Researcher: The target is a DUF1425 domain-containing protein from Thermodesulfobacteriota.

Target sequence: MRYISPTLIVLCTATLLSAGCTTVSQPEQVPGAHSNQEIIQTSAVDSSYPGLKRIIASQYLVGYISVVNPKLGSQGSFSKAQVTVQNLTQNRYELEYQYQWEDNAGFAVASPRPWKRFVLGPKEAKVFSEMALRQDASQTMFTVRLVDDAFIELNKQRNKK

Starting minibinder: NKPLSPEEEEILYKEAVKQLKENASEIKSRKELEEYLQEYAKEYPGLSPETQKKLEKVFKALL

Backbone model:
């Protein structure tokens, strides 16, 4: 009877499917780091487009969110930048972004702006543009990250018994 | 910085008002909003005195 081996494989697969929820949890659980410390790193920095760095500042977004279609131009004597943020998944994300403008030498030309919140639904893409408010602003960094409240809520859920 | 033409000053003023309102709406604390508006006002050294007065009125309306 050849069906015993396929049935055993299916039962092992079904067990792995049940443990799949555990497996999904395990790849995101770094020993010690999840229990006591935030796991925050600058995980994706794309400097390939001159004058417009694109930064994904939450490790949980790497591979799930992309920042594409960089443009750096002008409006009058002022620089203007644009990017597209794309959700590659079926998940809904609460995110925030920031442009930070610099002069040619890489020094900040203005105080940091408040982070701007947005929602990015499944497979959704949104365009974000900004004009510099100073003539000496010639390059910028676009950063996207998880909203702090959403990140804290995720950690509370993981720590809850 | 180059002197701004009247057209460039209008572009800057309109964008500054737009960004000021957008950024202020992201701030929940009255104290943080006041601090932000104080620092933001220092960032436009190239505006004419007339235009700077207009911008200060927008600041006050947000407080």
């Amino acid at each position: 009877m050849r069906y015993i081996s396929p049935t055993l494989i299916v039962l092992c697969t079904a067990t792995l499917l049940s443990a799949g929820c555990t497996t999904v949890s395990q790849p995101e659980q770094v020993p010690g780091a999840h229990s006591n410390q935030e796991i925050i790193q600058t995980s994706a920095v794309d400097s390939s487009y001159p004058g417009l760095k694109r930064i994904i500042a939450s490790q949980y977004l790497v591979g799930y969110i992309s920042v594409v279609n960089p443009k750096l131009g002008s409006q009058g004597s002022f620089s203007k930048a644009q990017v597209t943020v794309q959700n590659l998944t079926q998940n809904r994300y609460e995110l925030e972004y920031q442009y930070q403008w610099e002069d040619n030498a890489g020094f900040a030309v203005a105080s940091p702006r408040p982070w701007k919140r947005f929602v990015l639904g499944p497979k959704e893409a949104k365009v974000f543009s900004e004009m510099a408010l100073r003539q000496d602003a010639s390059q910028t960094m676009f950063t996207v990250r998880l909203v702090d409240d959403a990140f804290i809520e995720l950690n509370k859920q993981r720590n809850k018994k | 910085n180059k002197p701004l033409s009247p057209e460039e000053e209008e572009i800057l003023y309109k964008e500054a008002v737009k960004q000021l309102k957008e950024n202020a709406s992201e701030i929940k604390s009255r104290k943080e909003l006041e601090e932000y508006l104080q620092e933001y006002a220092k960032e436009y050294p190239g505006l004419s005195p007339e235009t700077q007065k207009k911008l200060e009125k927008v600041f006050k309306a947000l407080l």

Modeller: All structures and binding effects here come from computation, not measurement.

Researcher: What does I27D do, in the loop after the binder's first helix?

Modeller: The mutant is predicted to bind worse. I27 rests against the target's P114, while aspartate finds no lasting partner. The binder's N23 also leaves P114, and its E26 loses a salt bridge to target R117. A charged group probably suits the nonpolar proline ring poorly. The starting design stays the parent.

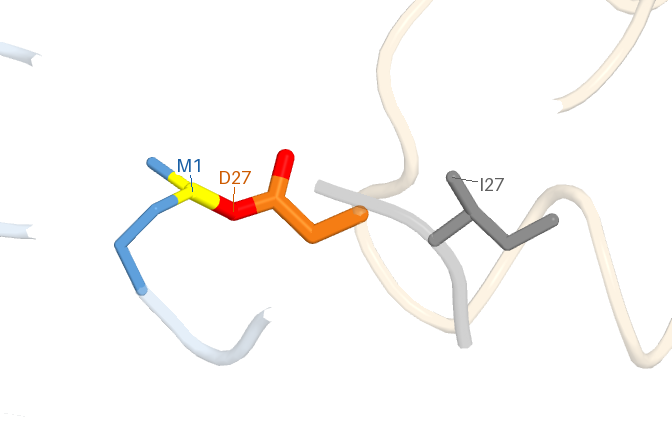
I27D near target M1, with the parent overlaid on the mutant's pose, the old side chain gray, the new one orange and target residues blue. These views use one predicted model apiece and draw its polar contacts as dashes; the text counts only contacts that most of the models share.

Researcher: And K2M+I27V?

Modeller: Predicted binding is about the same, so the parent stays. Valine keeps the contact with target P114, suggesting that a smaller hydrophobic group can serve. Near the binder's N-terminus, K2's backbone hydrogen bond to target Q135 gives way to a glancing contact, at no evident net cost.

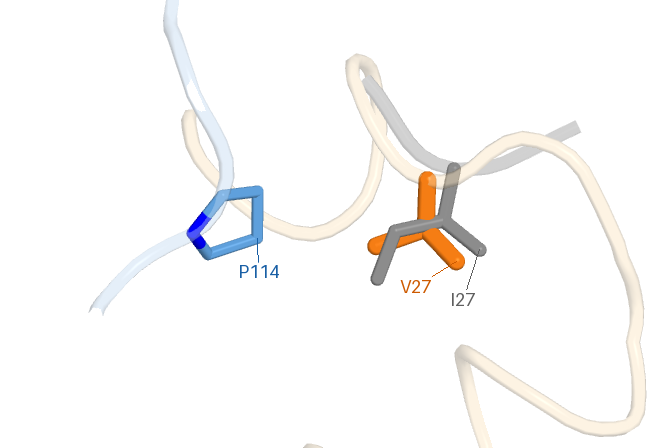
I27V with target P114.

Researcher: What about N23R+Y40L, in the first and second helices?

Modeller: It is less likely to bind, by the model. Arginine still meets target P114, but the binder's I27 and Y36 lose it. Leucine only grazes target R113 and L133, which Y40 lies against. New hydrogen bonds elsewhere apparently don't compensate, and either swap could be responsible.

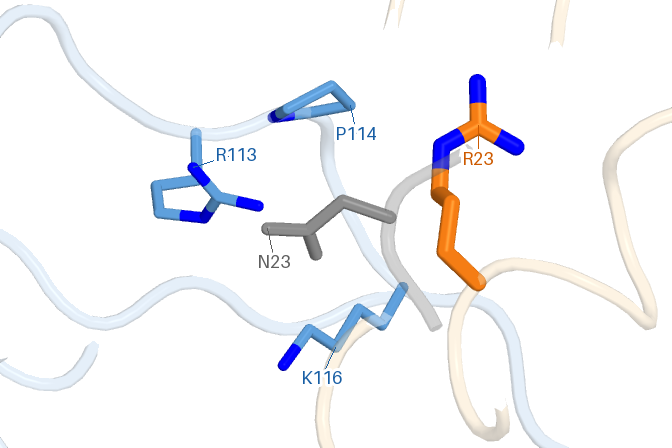
N23R with target R113, P114 and K116.

Researcher: How does E8K+Q19H fare, both in the first helix?

Modeller: Predicted binding is far weaker, and the model cannot place the mutant reliably. In the parent, E8 hydrogen-bonds to target S77, while Q19 lies against target E130 and L133 and hydrogen-bonds to the M131 backbone. Reversing the charge or replacing the flexible amide with a ring could disturb these bonds.

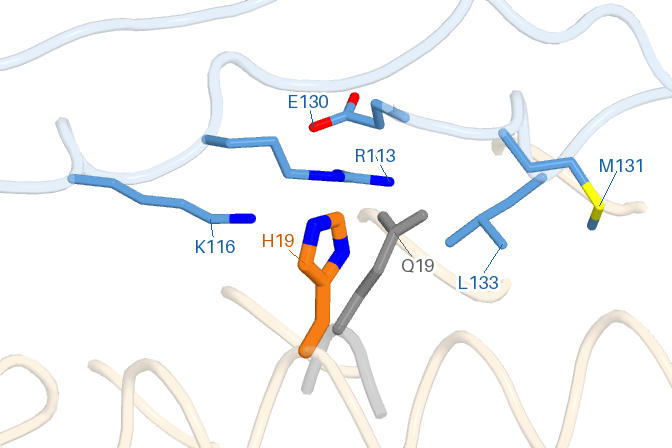
Q19H overlaid on the parent's pose, with target R113, K116, E130, M131 and L133.

Researcher: What happens with E8Y+E43Q?

Modeller: This is expected to be a much weaker binder, again with no trustworthy placement. Tyrosine puts a bulky ring where E8 bonds to target S77. In the second helix, E43 touches target A110, hydrogen-bonds to S111 and forms a salt bridge with R113, which neutral glutamine cannot do. The two effects can't be separated.

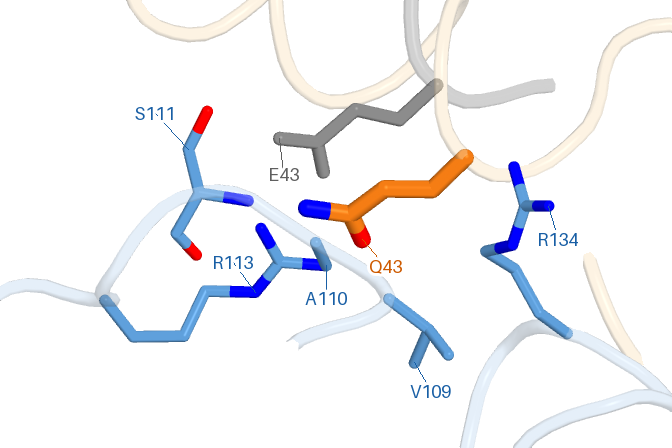
E43Q overlaid on the parent's pose, with target V109, A110, S111, R113 and R134.

Researcher: And E8D+E26Y, at opposite ends of the first helix?

Modeller: The mutant is predicted to bind better and becomes the parent. The shorter D8 keeps the hydrogen bond to target S77, adds one to its backbone and touches F78. Y26 gives up the salt bridge to target R117 but lies against both K116 and R117, whose long side chains can suit an aromatic ring. The binder's I11 also gains target F78, and its E39 bonds to S111. Either swap, or both, may supply the gain.

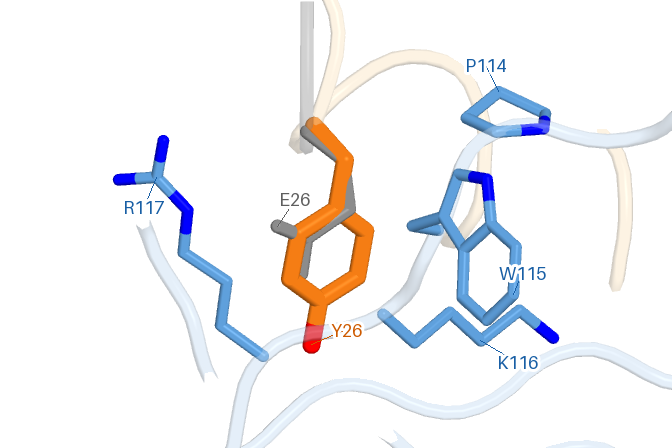
E26Y with target P114, W115, K116 and R117.

Researcher: What does Q19Y+E22Y do to that parent?

Modeller: It is far less likely to bind, by the model. Y19 bonds to target R113, abandoning glutamine's hydrogen bond to the M131 backbone. Y22 still touches target K116 but cannot keep glutamate's salt bridge. The binder's Y26 loses K116 and R117 too, so the added rings may unseat this end of the helix.

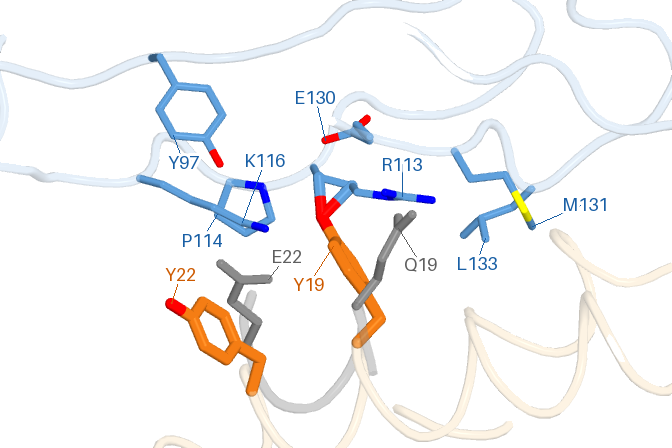
Q19Y+E22Y with target R113, P114, K116, E130, M131 and L133.

Researcher: What about N23T+E43D?

Modeller: Predicted binding is weaker. Threonine stays against target P114 but lacks the hydrogen bond that N23 makes to K116 in this parent. D43 keeps only target A110, losing the bonds to S111, R113 and R134. Its charge is unchanged, so shorter reach may be the problem there.

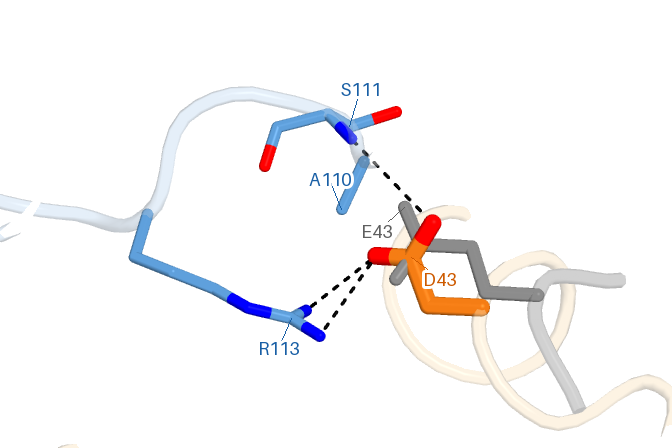
E43D with target A110, S111 and R113.

Researcher: And Q19R+E43L?

Modeller: The mutant is expected to be a weaker binder. R19 preserves the hydrogen bond to the target's M131 backbone, but L43 loses glutamate's polar bonds and only brushes target L133. The binder shifts, with its E15, E22 and N23 each losing a contact. Keeping that backbone bond is apparently not enough.

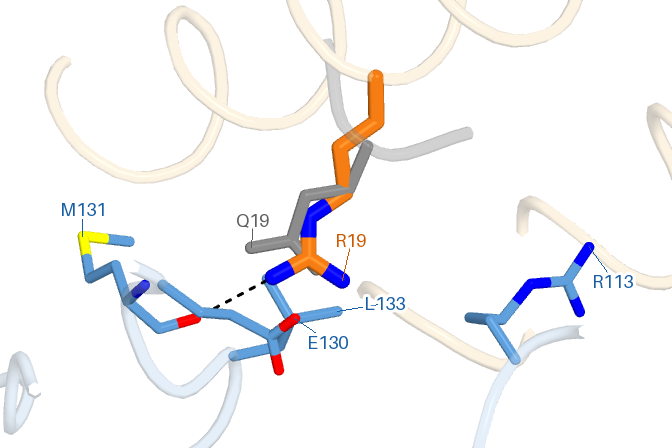
Q19R with target R113, E130, M131 and L133.

Researcher: How does Y26D+Y44F come out?

Modeller: It is predicted to bind worse. Aspartate hardly reaches target K116 and R117, despite their opposite charge. F44, in the loop after the second helix, keeps target L133 but has no hydroxyl for Y44's hydrogen bond to R113. The neighboring E43 also loses its contact with target A110 and a bond to S111, so both regions may contribute.

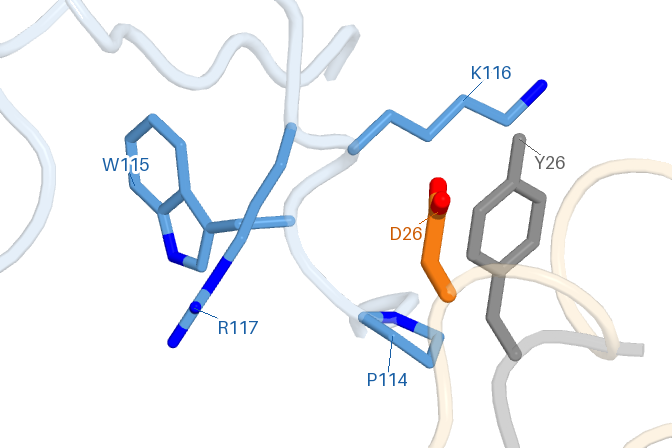
Y26D with target P114, W115, K116 and R117.

Researcher: What about D8P+I11V, early in the first helix?

Modeller: Predicted binding is much weaker. The binder adopts a different pose, with neither residue holding on to the target. Proline cannot reproduce D8's side-chain bonding to target S77 and may distort the helix. Valine offers less surface than I11, which sits against target Q75, F78 and M131.

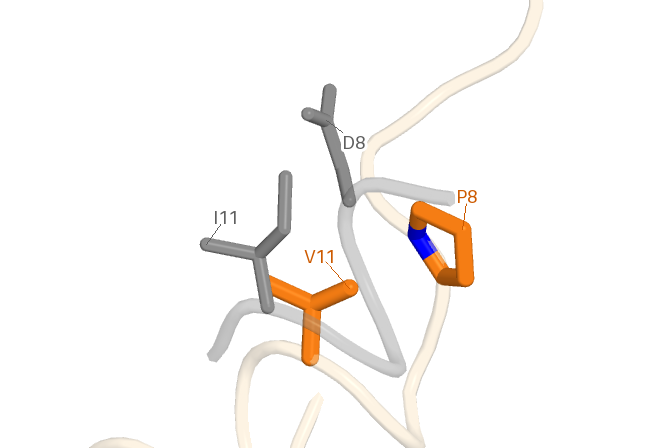
D8P+I11V, with the parent overlaid on the mutant's pose.

Researcher: And I11Q+Y40I?

Modeller: The mutant is less likely to bind, by the model. Q11 keeps target Q75 and M131 but loses F78, an aromatic ring that probably prefers a hydrophobic neighbor. I40 loses tyrosine's contact with target R113 and scarcely meets L133. Either loss could matter.

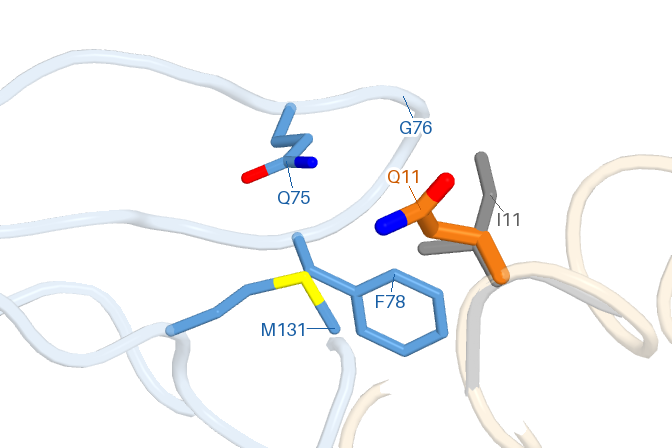
I11Q with target Q75, G76, F78 and M131.

Researcher: What does N23I+I27Y do?

Modeller: This is expected to be a weaker binder. Both new residues still touch target P114, but isoleucine cannot make N23's hydrogen bond to K116, and the binder's E39 loses its bond to target S111. Extra nonpolar bulk around the proline doesn't seem to repay those losses.

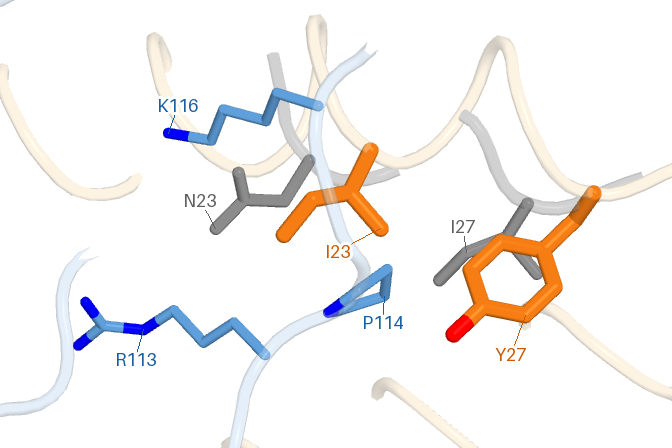
N23I+I27Y with target R113, P114 and K116.

Researcher: And E15L alone, midway along the first helix?

Modeller: It is predicted to bind far worse, with no reliable placement. E15 lies against target M131 and L133, so leucine might seem a natural fit. Those contacts don't explain the result, though this single swap shows that the position is sensitive.

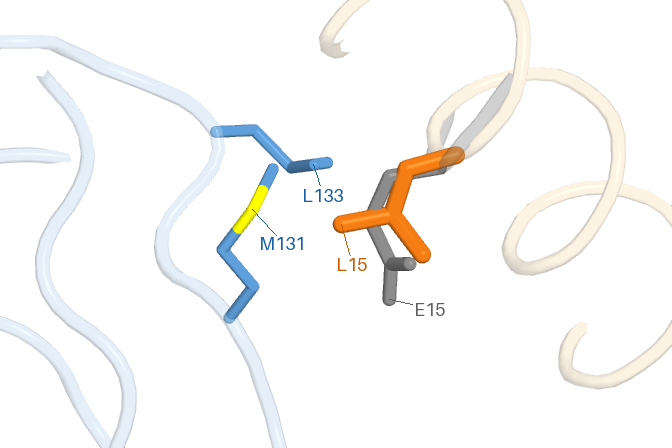
E15L with target M131 and L133.

Researcher: How about I11A+E22R?

Modeller: The mutant is much less likely to bind, by the model. Little A11 keeps target M131 but loses Q75 and F78. R22 replaces the salt bridge to target K116 with a meeting of positive charges. The binder's E15 and Y26 gain hydrogen bonds to the target backbone, which apparently cannot offset these changes.

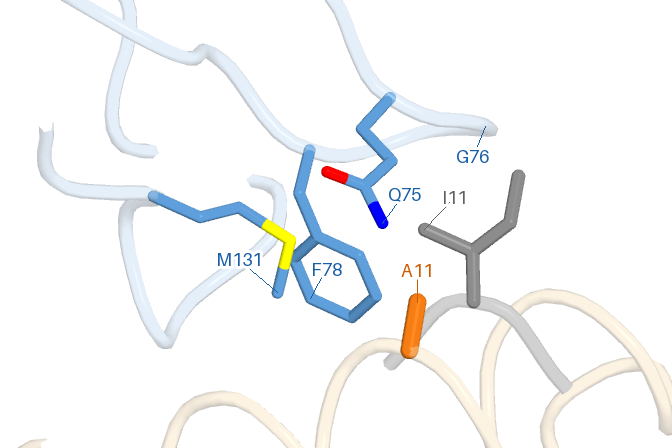
I11A with target Q75, G76, F78 and M131.

Researcher: What happens with Y40M+F59I?

Modeller: Predicted binding is stronger, and this mutant becomes the parent. M40 keeps target R113 but gives up L133. Flexible, unbranched methionine may fit beside the arginine better than leucine or isoleucine, which fail to hold it. Position 59, in the third helix, has no lasting target contact before or after. The contacts don't explain the gain, and neither swap can take sole credit.

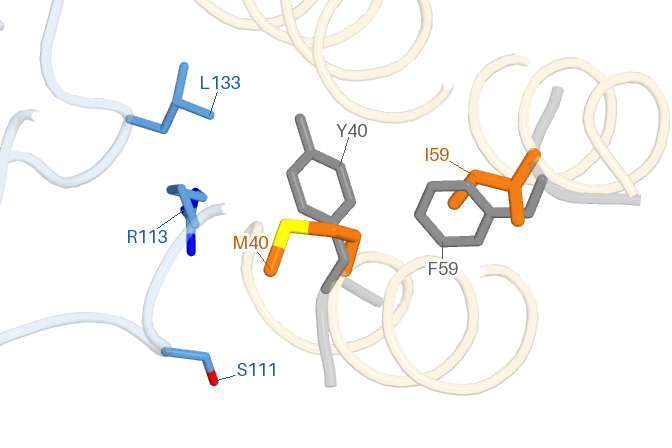
Y40M+F59I with target S111, R113 and L133.

Researcher: And E43F?

Modeller: The mutant is expected to be a stronger binder and is carried forward. Glutamate's bonds to target S111 and R113 disappear, but phenylalanine nestles against V109, A110, L133 and R134, with a backbone hydrogen bond to R134. The binder's P45 gains R134, and its Y26 gains target P114 as Y36 leaves it. The broad ring probably covers this largely nonpolar patch in a way that glutamine, aspartate and leucine cannot, although each of those comes with a second swap.

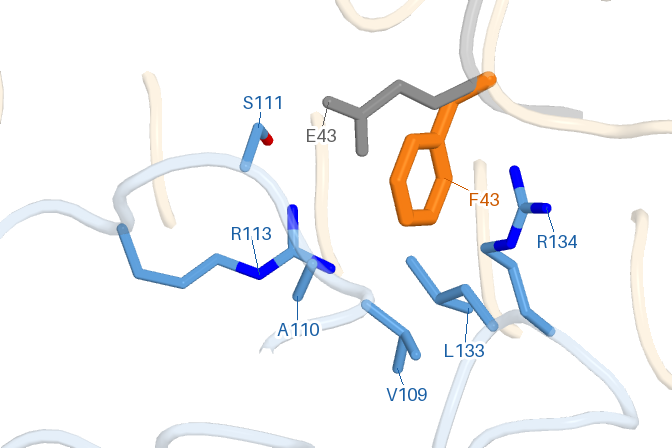
E43F with target V109, A110, S111, R113, L133 and R134.

Researcher: Which design is best overall?

Modeller: The one carrying E8D+E26Y+Y40M+E43F+F59I. It is predicted to bind far better than the start, with a confidently modelled interface.

Its sequence is: NKPLSPEDEEILYKEAVKQLKENASYIKSRKELEEYLQEMAKFYPGLSPETQKKLEKVIKALL

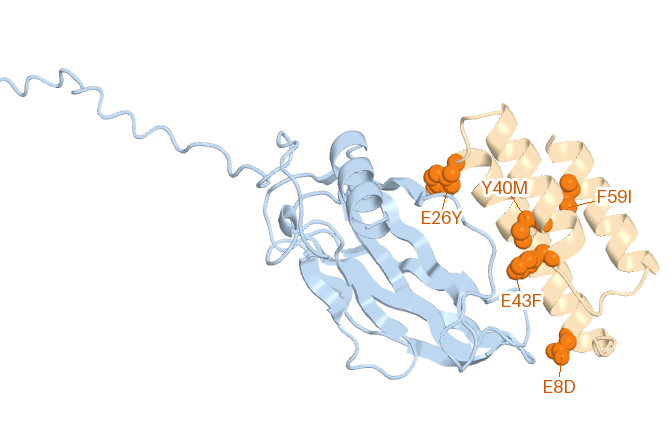
The final complex, with the target pale blue, the binder pale orange and side chains that differ from the start as orange spheres.

Researcher: What does this target want from a binder?

Modeller: The predictions favor a first helix that mixes hydrophobic contact with well-placed polar groups. At one end, the binder's short, acidic D8 bonds to target S77, while hydrophobic L4, I11 and L12 gather around F78. In the middle, they favor keeping E15 against target M131 and L133, and Q19 bonded to the M131 backbone. Farther along, acidic E22 and the N23 amide engage target K116, aromatic Y26 covers P114, K116 and R117, and a modest hydrophobic residue at 27 meets P114.

Around the second helix, they favor phenylalanine at 43 against target V109, A110, L133 and R134, with Y44 retained beside L133. Methionine at 40 is favored together with isoleucine at 59.

They disfavor aspartate at binder position 27 and leucine at 15, each shown by a single swap. More tentatively, since the evidence comes from pairs, they argue against lysine, tyrosine or proline at 8, smaller or polar residues at 11, replacing Q19 or N23, removing the negative charge at 22, aspartate at 26, and leucine or isoleucine at 40.